Designing a minibinder for heat shock protein HtrC

The target is heat shock protein HtrC from Enterobacterales, with the sequence: MKQEVEKWRPFGHPDGDIRDLSFLDAHQAVYVQHHEGKEPLEYRFWVTYSLHCFTKDYEHQTNEEKQSLMYHAPKESRPFCQHRYNLARTHLKRTILALPESNVIHAGYGSYAVIEVDLDGGDKAFYFVAFRAFREKKKLRLHVTSAYPISEKQKGKSIMTPTY

The starting binder is: NKKINMDNVADLAELLVKSDVDDEDFDELFIDLFFLYITKSDPNKAWLKRKLKDAKGVLKKTEASKDAGSPDNKLIIKLAKKLIKILESQ

Predicted starting complex, target first:
């Protein structure tokens, strides 16, 4: 099994509060297909989430700001992003668990995306979730590579090139 | 959104989940079948044409193999034939 983060330590934010990240811990997702006259068929995925689901390296931040927000993960470090954290806490796991009811975009080579509408405060906002799905020694794996807000204009651009 | 014929896929899907095949063509075809089959996929026509061509290529290559009768290659052939049928019905 390719090694991904299974349990996310909380982030000690510079505002003095602790941001729990355990909602992004690895988990199983079971997708069920119903067949007339037959037992339901279950597909069991092991789901993991990338650091990119709650971090972002913004050009407008100074190096001092980025250092104060830095989250250190095993493979890389990136600045914590409150906006991505809030969206992931609210939407991300639900989006992944609802894949059977979703229009899944095929990006090719095992890469997929889904876009969820998030209408907030009268502006249209879309939640772009990019993931890879693959089979490894009989085990189905789903790795969320990024999750971030996009505008309606960016929706047209982002579908073909999952970022980060 | 078109639904796949479920009667034939359920038996194949159980066989595929239990398989020990370690082959990139097999894995890609299996995951493609899963996302066409389980989700409300929205692949475009260019993607469908490419996948149909790829599946036909895998079928031809595997059927021409000296080891075509092996258990692994029989599964790849079954999967490729099923995916071709689904893709042609789109």
């Amino acid at each position: 099994m390719k090694q991904e983060v299974e349990k996310w330590r909380p982030f000690g934010h510079p505002d003095g509060d602790i941001r729990d990240l355990s909602f992004l811990d690895a988990h199983q997702a079971v997708y069920v297909q119903h067949h007339e006259g037959k037992e339901p068929l279950e597909y069991r995925f092991w789901v993991t989430y990338s650091l990119h689901c709650f971090t972002k390296d913004y050009e407008h931040q100074t190096n001092e700001e980025k250092q104060s927000l830095m989250y250190h993960a095993p493979k890389e470090s990136r600045p914590f992003c409150q906006h991505r954290y809030n969206l992931a806490r609210t939407h991300l796991k639900r989006t992944i668990l609802a894949l059977p009811e979703s229009n899944v975009i095929h990006a090719g080579y095992g890469s997929y995306a889904v876009i969820e509408v998030d209408l907030d405060g009268g502006d249209k906002a879309f939640y772009f979730v990019a993931f890879r799905a693959f089979r490894e020694k009989k085990k189905l794996r789903l790795h969320v590579t990024s999750a971030y807000p996009i505008s309606e204009k960016q929706k047209g651009k982002s579908i073909m090139t999952p970022t980060y | 959104n078109k639904k796949i014929n479920m009667d034939n896929v359920a038996d194949l899907a159980e066989l595929l989940v239990k398989s020990d095949v370690d082959d990139e063509d097999f894995d890609e075809l299996f995951i493609d079948l899963f996302f066409l089959y389980i989700t409300k996929s929205d692949p475009n026509k260019a993607w469908l044409k490419r996948k149909l061509k790829d599946a036909k290529g895998v079928l031809k290559k595997t059927e021409a193999s000296k080891d075509a009768g092996s258990p692994d290659n029989k599964l790849i052939i079954k999967l490729a034939k099923k995916l071709i049928k689904i893709l042609e019905s789109q």

All structures and binding effects here are model predictions, so experiments could tell a different story.

1. The first step makes two replacements in the binder, V17Y and D27N. V17 rests against target Y43, and D27 forms a salt bridge with target R135. Modelled in complex with the target, the variant is seemingly a stronger binder, and both changes are kept. Y17 still touches Y43 but also reaches target L140 and hydrogen bonds to the backbone of E42 and R44, while N27 hydrogen bonds to R135. The tyrosine's reach may help, though the replacements share the credit.

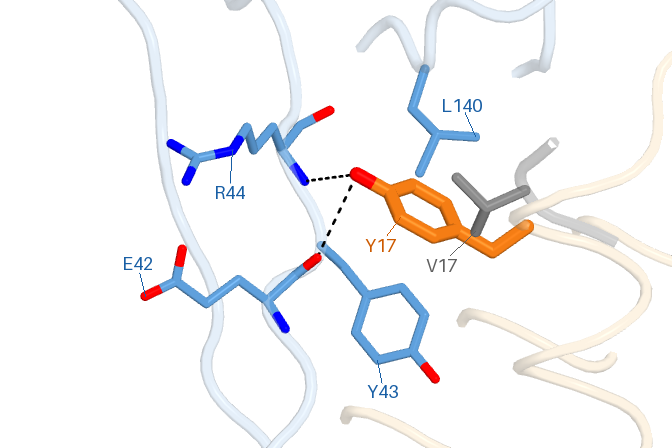
V17Y beside target E42, Y43, R44 and L140, with the old side chain in gray, the new one in orange and target residues in blue. These views use one predicted model apiece and draw its polar contacts as dashes; the text follows the consensus of the predictions, so the two can differ.

2. Next is I38M, in the binder's second helix, where the isoleucine leans on target Y43. The computed call is that binding is up, so M38 stays. It now lies against target Y31, and binder D23 picks up a salt bridge with target R135. An unbranched, flexible side chain probably fits this aromatic surface more easily.

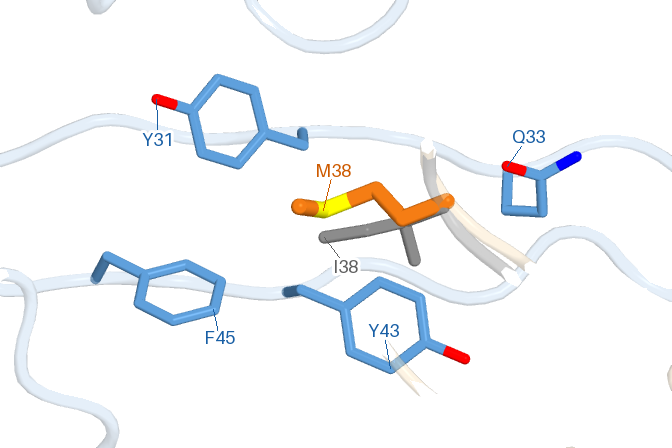
I38M among target Y31, Q33, Y43 and F45.

3. This step combines F34D, F35S and M38V. Binder F34 touches target Y43 and F45, F35 sits among target F45, Y112, F131 and A133, and M38 meets target Y31. It would seem that the trio leaves predicted affinity far lower, and it is dropped. No reliable bound arrangement emerges. Swapping two aromatic rings for small polar groups likely strips away much of the hydrophobic contact.

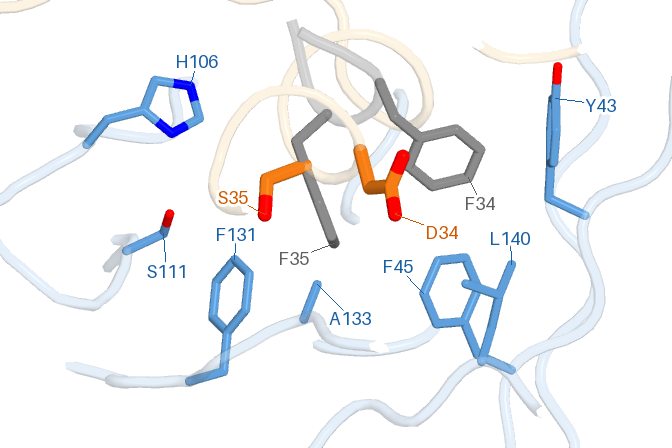
F35S and F34D near target Y43, F45, F131 and A133.

4. Now come I31M and T39I. Binder I31 touches target A133 and makes a backbone hydrogen bond to Y112, while T39, just past the second helix, touches target V104. The binder is then expected to hold on more loosely than the best design so far, which stands. M31 adds contact with target F45 and F134, and I39 with H106. However, binder K40 loses its backbone pairing with target S102, and F35 leaves target F45, so the new bulk may unsettle its neighbors.

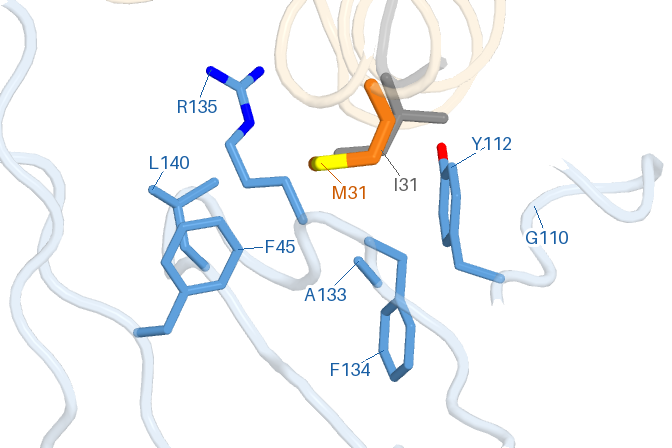
I31M near target F45, Y112, A133 and F134.

5. A10V and D22F follow. A10, in the binder's first helix, touches target H35 and K38, and loop residue D22 only grazes target R135 and K138. The modelled variant appears to be a weaker binder and is set aside. V10 keeps only H35, and F22 lies on target K137. Binder D23 loses its salt bridge with target R135, perhaps a poor trade for a ring on a lysine.

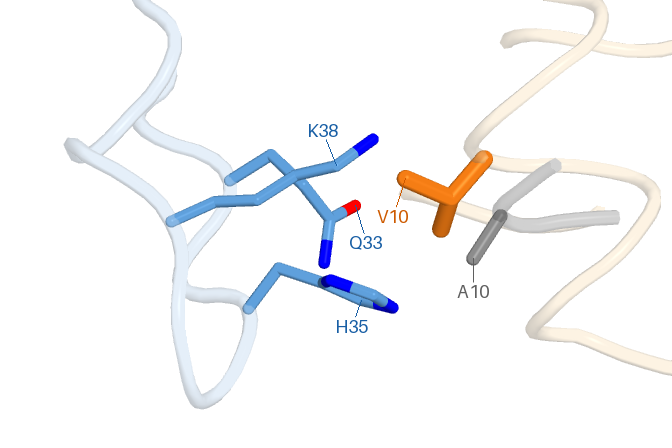
A10V beside target Q33, H35 and K38.

6. Here D22W is paired with K40N. Binder D22 has only that glancing contact, whereas K40 forms a salt bridge with target E101 and pairs backbones with S102. The prediction is that binding is down, and neither change is kept. W22 lies on target E136 and K137, and the D23 bridge goes again. N40 keeps the backbone pairing but bonds to the backbone of E101 in place of its charge. Either lost salt bridge could matter.

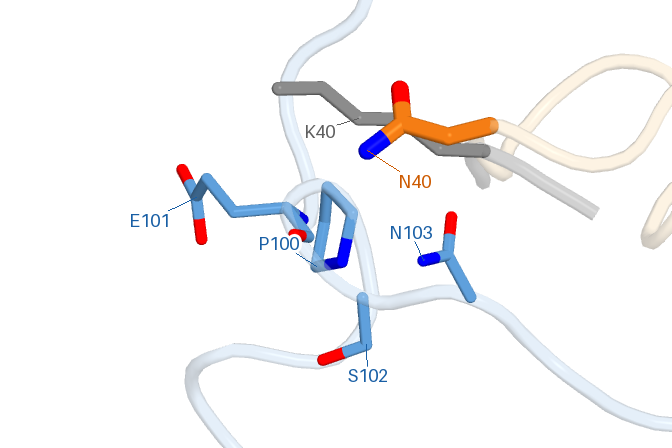
K40N beside target P100, E101, S102 and N103.

7. This step tries D22G, I31S and K40E, at binder positions facing target R135 and K138, Y112 and A133, and E101 and S102, respectively. Computed affinity would seem to end up far lower, so the set is discarded. The model cannot place the binder with confidence. Plausibly, serine removes hydrophobic contact, glutamate repels target E101, and glycine loosens the loop.

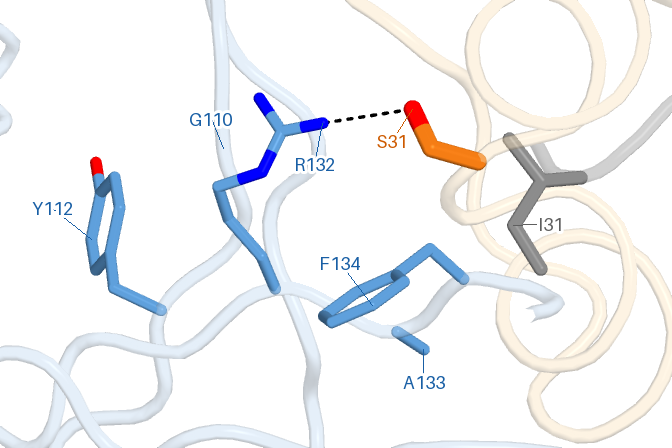
I31S near target Y112, A133 and F134.

8. Next are E14Q, N27I and F35R. Binder E14 forms a salt bridge with target K38, N27 touches target F134 and hydrogen bonds to the backbone of R135, and F35 sits against target F45, Y112, F131 and A133. The predicted hold is far looser than that of the best design so far, which remains. Again there is no trustworthy complex to inspect. A charge in that hydrophobic patch is one suspect, alongside the altered polar partners.

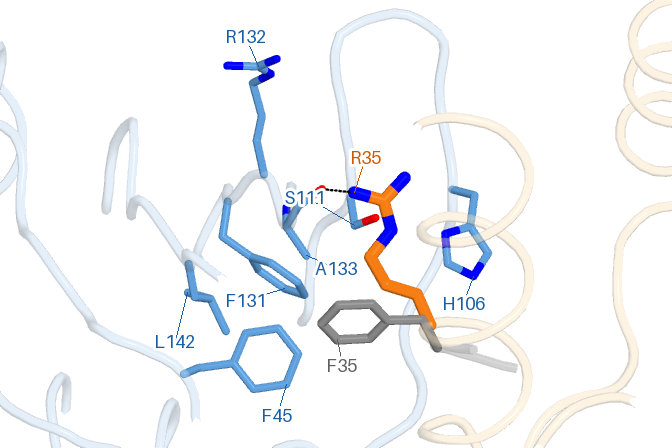
F35R near target F45, H106, F131 and A133.

9. E14K, D23G and M38V arrive together. Binder E14 pairs with target K38, and M38 touches target Y31. D23 bridges to target R135 and hydrogen bonds to the backbone of K137 and K138. In the model this looks like a far weaker binder, and it goes no further. With no dependable structure, we can only infer that removing acids opposite basic target residues, shortening position 38, or both, is costly.

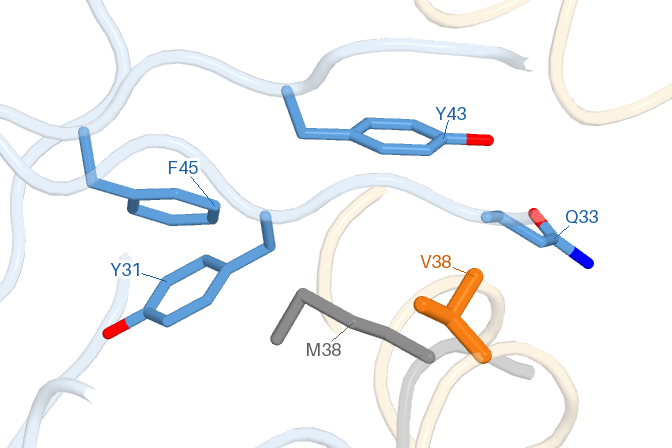
M38V among target Y31, Q33, Y43 and F45.

10. This step brings D11N, F26V and D32Q. Binder D11 forms a salt bridge with target K38, F26 lies on target R135 and L140, and D32 hydrogen bonds to target Y112. The model's call is that binding is down, so all three revert. N11 hardly reaches target H35 and K38, V26 has no lasting contact, and Q32 just brushes target A133. Each change gives up an interaction, which probably adds up.

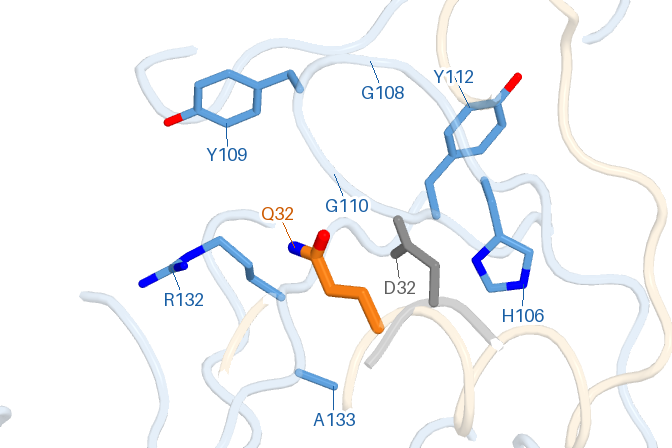
D32Q near target H106, Y112 and A133.

11. D7K, N8D and K18F all fall in the binder's first helix. D7 hydrogen bonds to target H35, while N8 and K18 make no regular contact. These would seem to leave predicted affinity higher, and all are carried forward. F18 settles on target L41, and binder F30 meets target Y43. K7 and D8 stay clear of the target, and the salt bridges from binder D11 and E14 to target K38 disappear. The new hydrophobic contact may outweigh those losses.

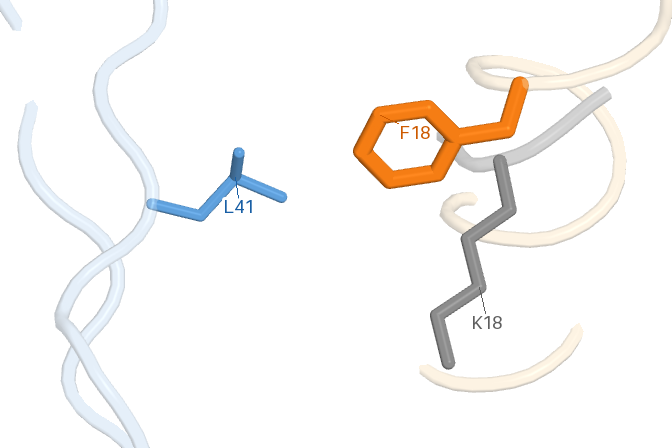
K18F beside target L41.

12. Next come Y37A and M38R. Binder Y37 hydrogen bonds to target Q33 and Y43, and M38 now spreads over target Y31, V32 and Q33. The binder is predicted to grip far more loosely than the best design so far, so both are rejected. A37 loses touch with the target, and R38 offers only a hydrogen bond to Q33. That seems too little to replace close packing on this strand.

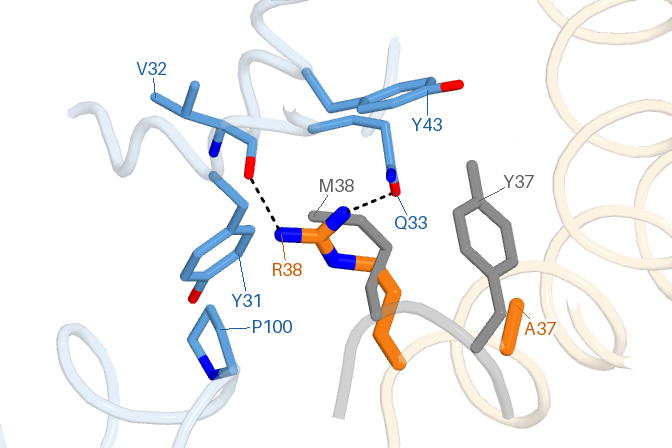
M38R and Y37A near target Y31, V32, Q33 and Y43.

13. F35R and M38V are now tried as a pair. Binder F35 touches target Y112, F131 and A133, and M38 covers target Y31, V32 and Q33. The modelled variant is apparently a far weaker binder and is not kept. R35 turns to target H106 and S111, V38 retains only Y31, and binder I31 and D32 lose contacts with target Y112. The vacated hydrophobic patch is a likely cause, though valine's short reach may contribute.

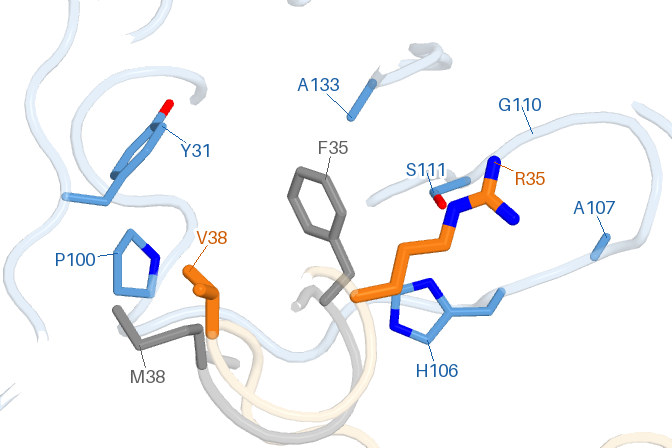
F35R and M38V near target Y31, H106, S111 and A133.

14. This step makes K49Q and D54R in the binder's third helix and I86A in its fourth. None of the old residues stays in touch with the target. The computed verdict is that binding is up, and all three are adopted. The new residues make no steady contact either, but binder E14 regains target K38, S41 meets target H106, and R50 meets target Y109. Any effect is presumably indirect.

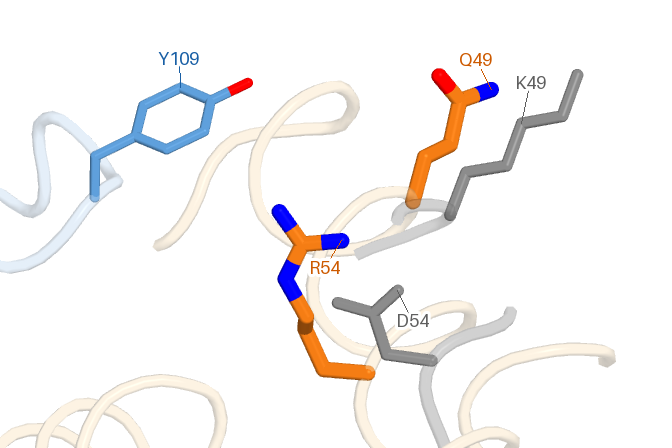
D54R and K49Q with target Y109, the old binder superimposed on the new pose.

15. Y17D, I31F and M38I come next. Binder Y17 touches target Y43 and L140, I31 touches target Y112, A133 and F134, and M38 covers target Y31, V32 and Q33. Modelled affinity would seem to be lower, and the changes are dropped. The binder shifts: F31 spreads onto target F45, R135 and L140, I38 moves to Q33 and Y43, and D17 scarcely reaches K138. Binder E14 also loses contacts. The larger ring apparently cannot make up for this, or itself displaces the binder.

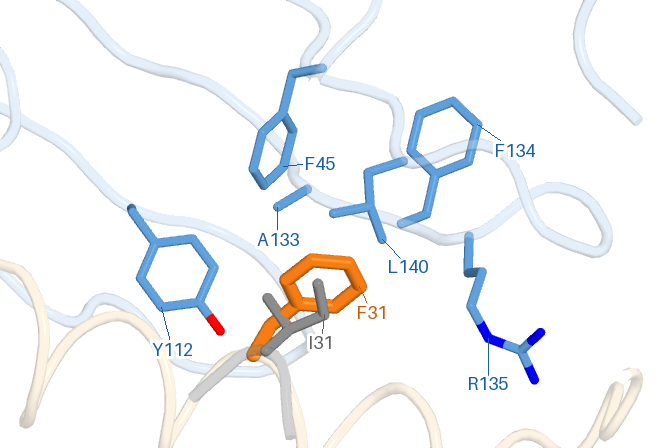
I31F among target F45, Y112, A133, F134, R135 and L140.

16. K51I and I76M alter the binder's third and fourth helices, where neither old residue has a stable target contact. The binder is expected to hold on more tightly than the best design so far, and both are kept. The new side chains also stay off the target. Elsewhere, binder W47 gains target Y112, R50 hydrogen bonds to target H106, and D20 bridges to target K138, while some other contacts fade. The contacts do not show why these replacements help.

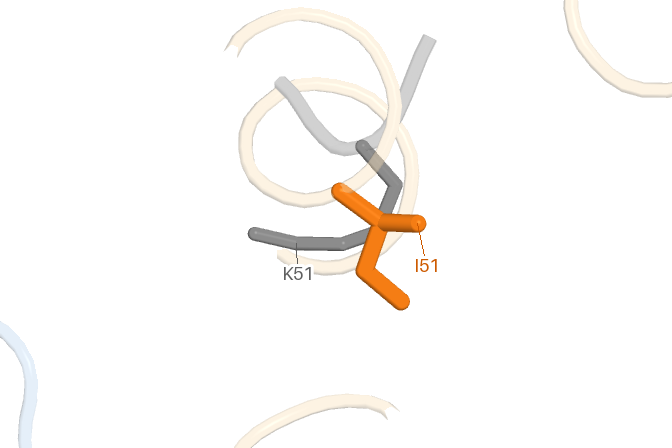
K51I, with no target residue close enough to be drawn.

That variant is the best overall, with a confidently modelled interface and predicted binding far better than the start's. It carries D7K, N8D, V17Y, K18F, D27N, I38M, K49Q, K51I, D54R, I76M and I86A.

Its sequence is: NKKINMKDVADLAELLYFSDVDDEDFNELFIDLFFLYMTKSDPNKAWLQRILKRAKGVLKKTEASKDAGSPDNKLMIKLAKKLIKALESQ

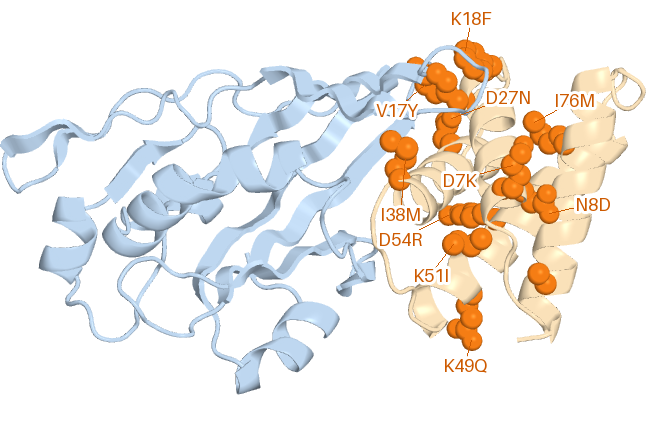
The final complex, with the target pale blue, the binder pale orange and side chains that differ from the start as orange spheres.

The predictions favor a hydrophobic second helix laid across the target's strands. Binder F30 and F34 put aromatic rings on target Y43, F35 covers target Y112, F131 and A133, and a medium-sized I31 sits alongside. Flexible M38 reaches target Y31 through Q33, with binder Y37 next to it. Methionine over isoleucine here is the only preference isolated by a single replacement.

Around this core, the models favor aromatic binder residues Y17 and F18 against target L41 and Y43, and W47 against target I105, H106 and Y112. Polar binder residues line the edges: N27 at target R135, acidic D20 at K138, E14 at H35, D32 and R50 at Y112, and K40 along the target loop from E101 to N103.

The predictions argue against polar or charged side chains at binder positions 17, 31, 34, 35 and 38, shortening 37 or 38, enlarging 31, putting aromatics at 22, and giving up the lysine at 40. Each of these came with other changes, so the warnings are tentative.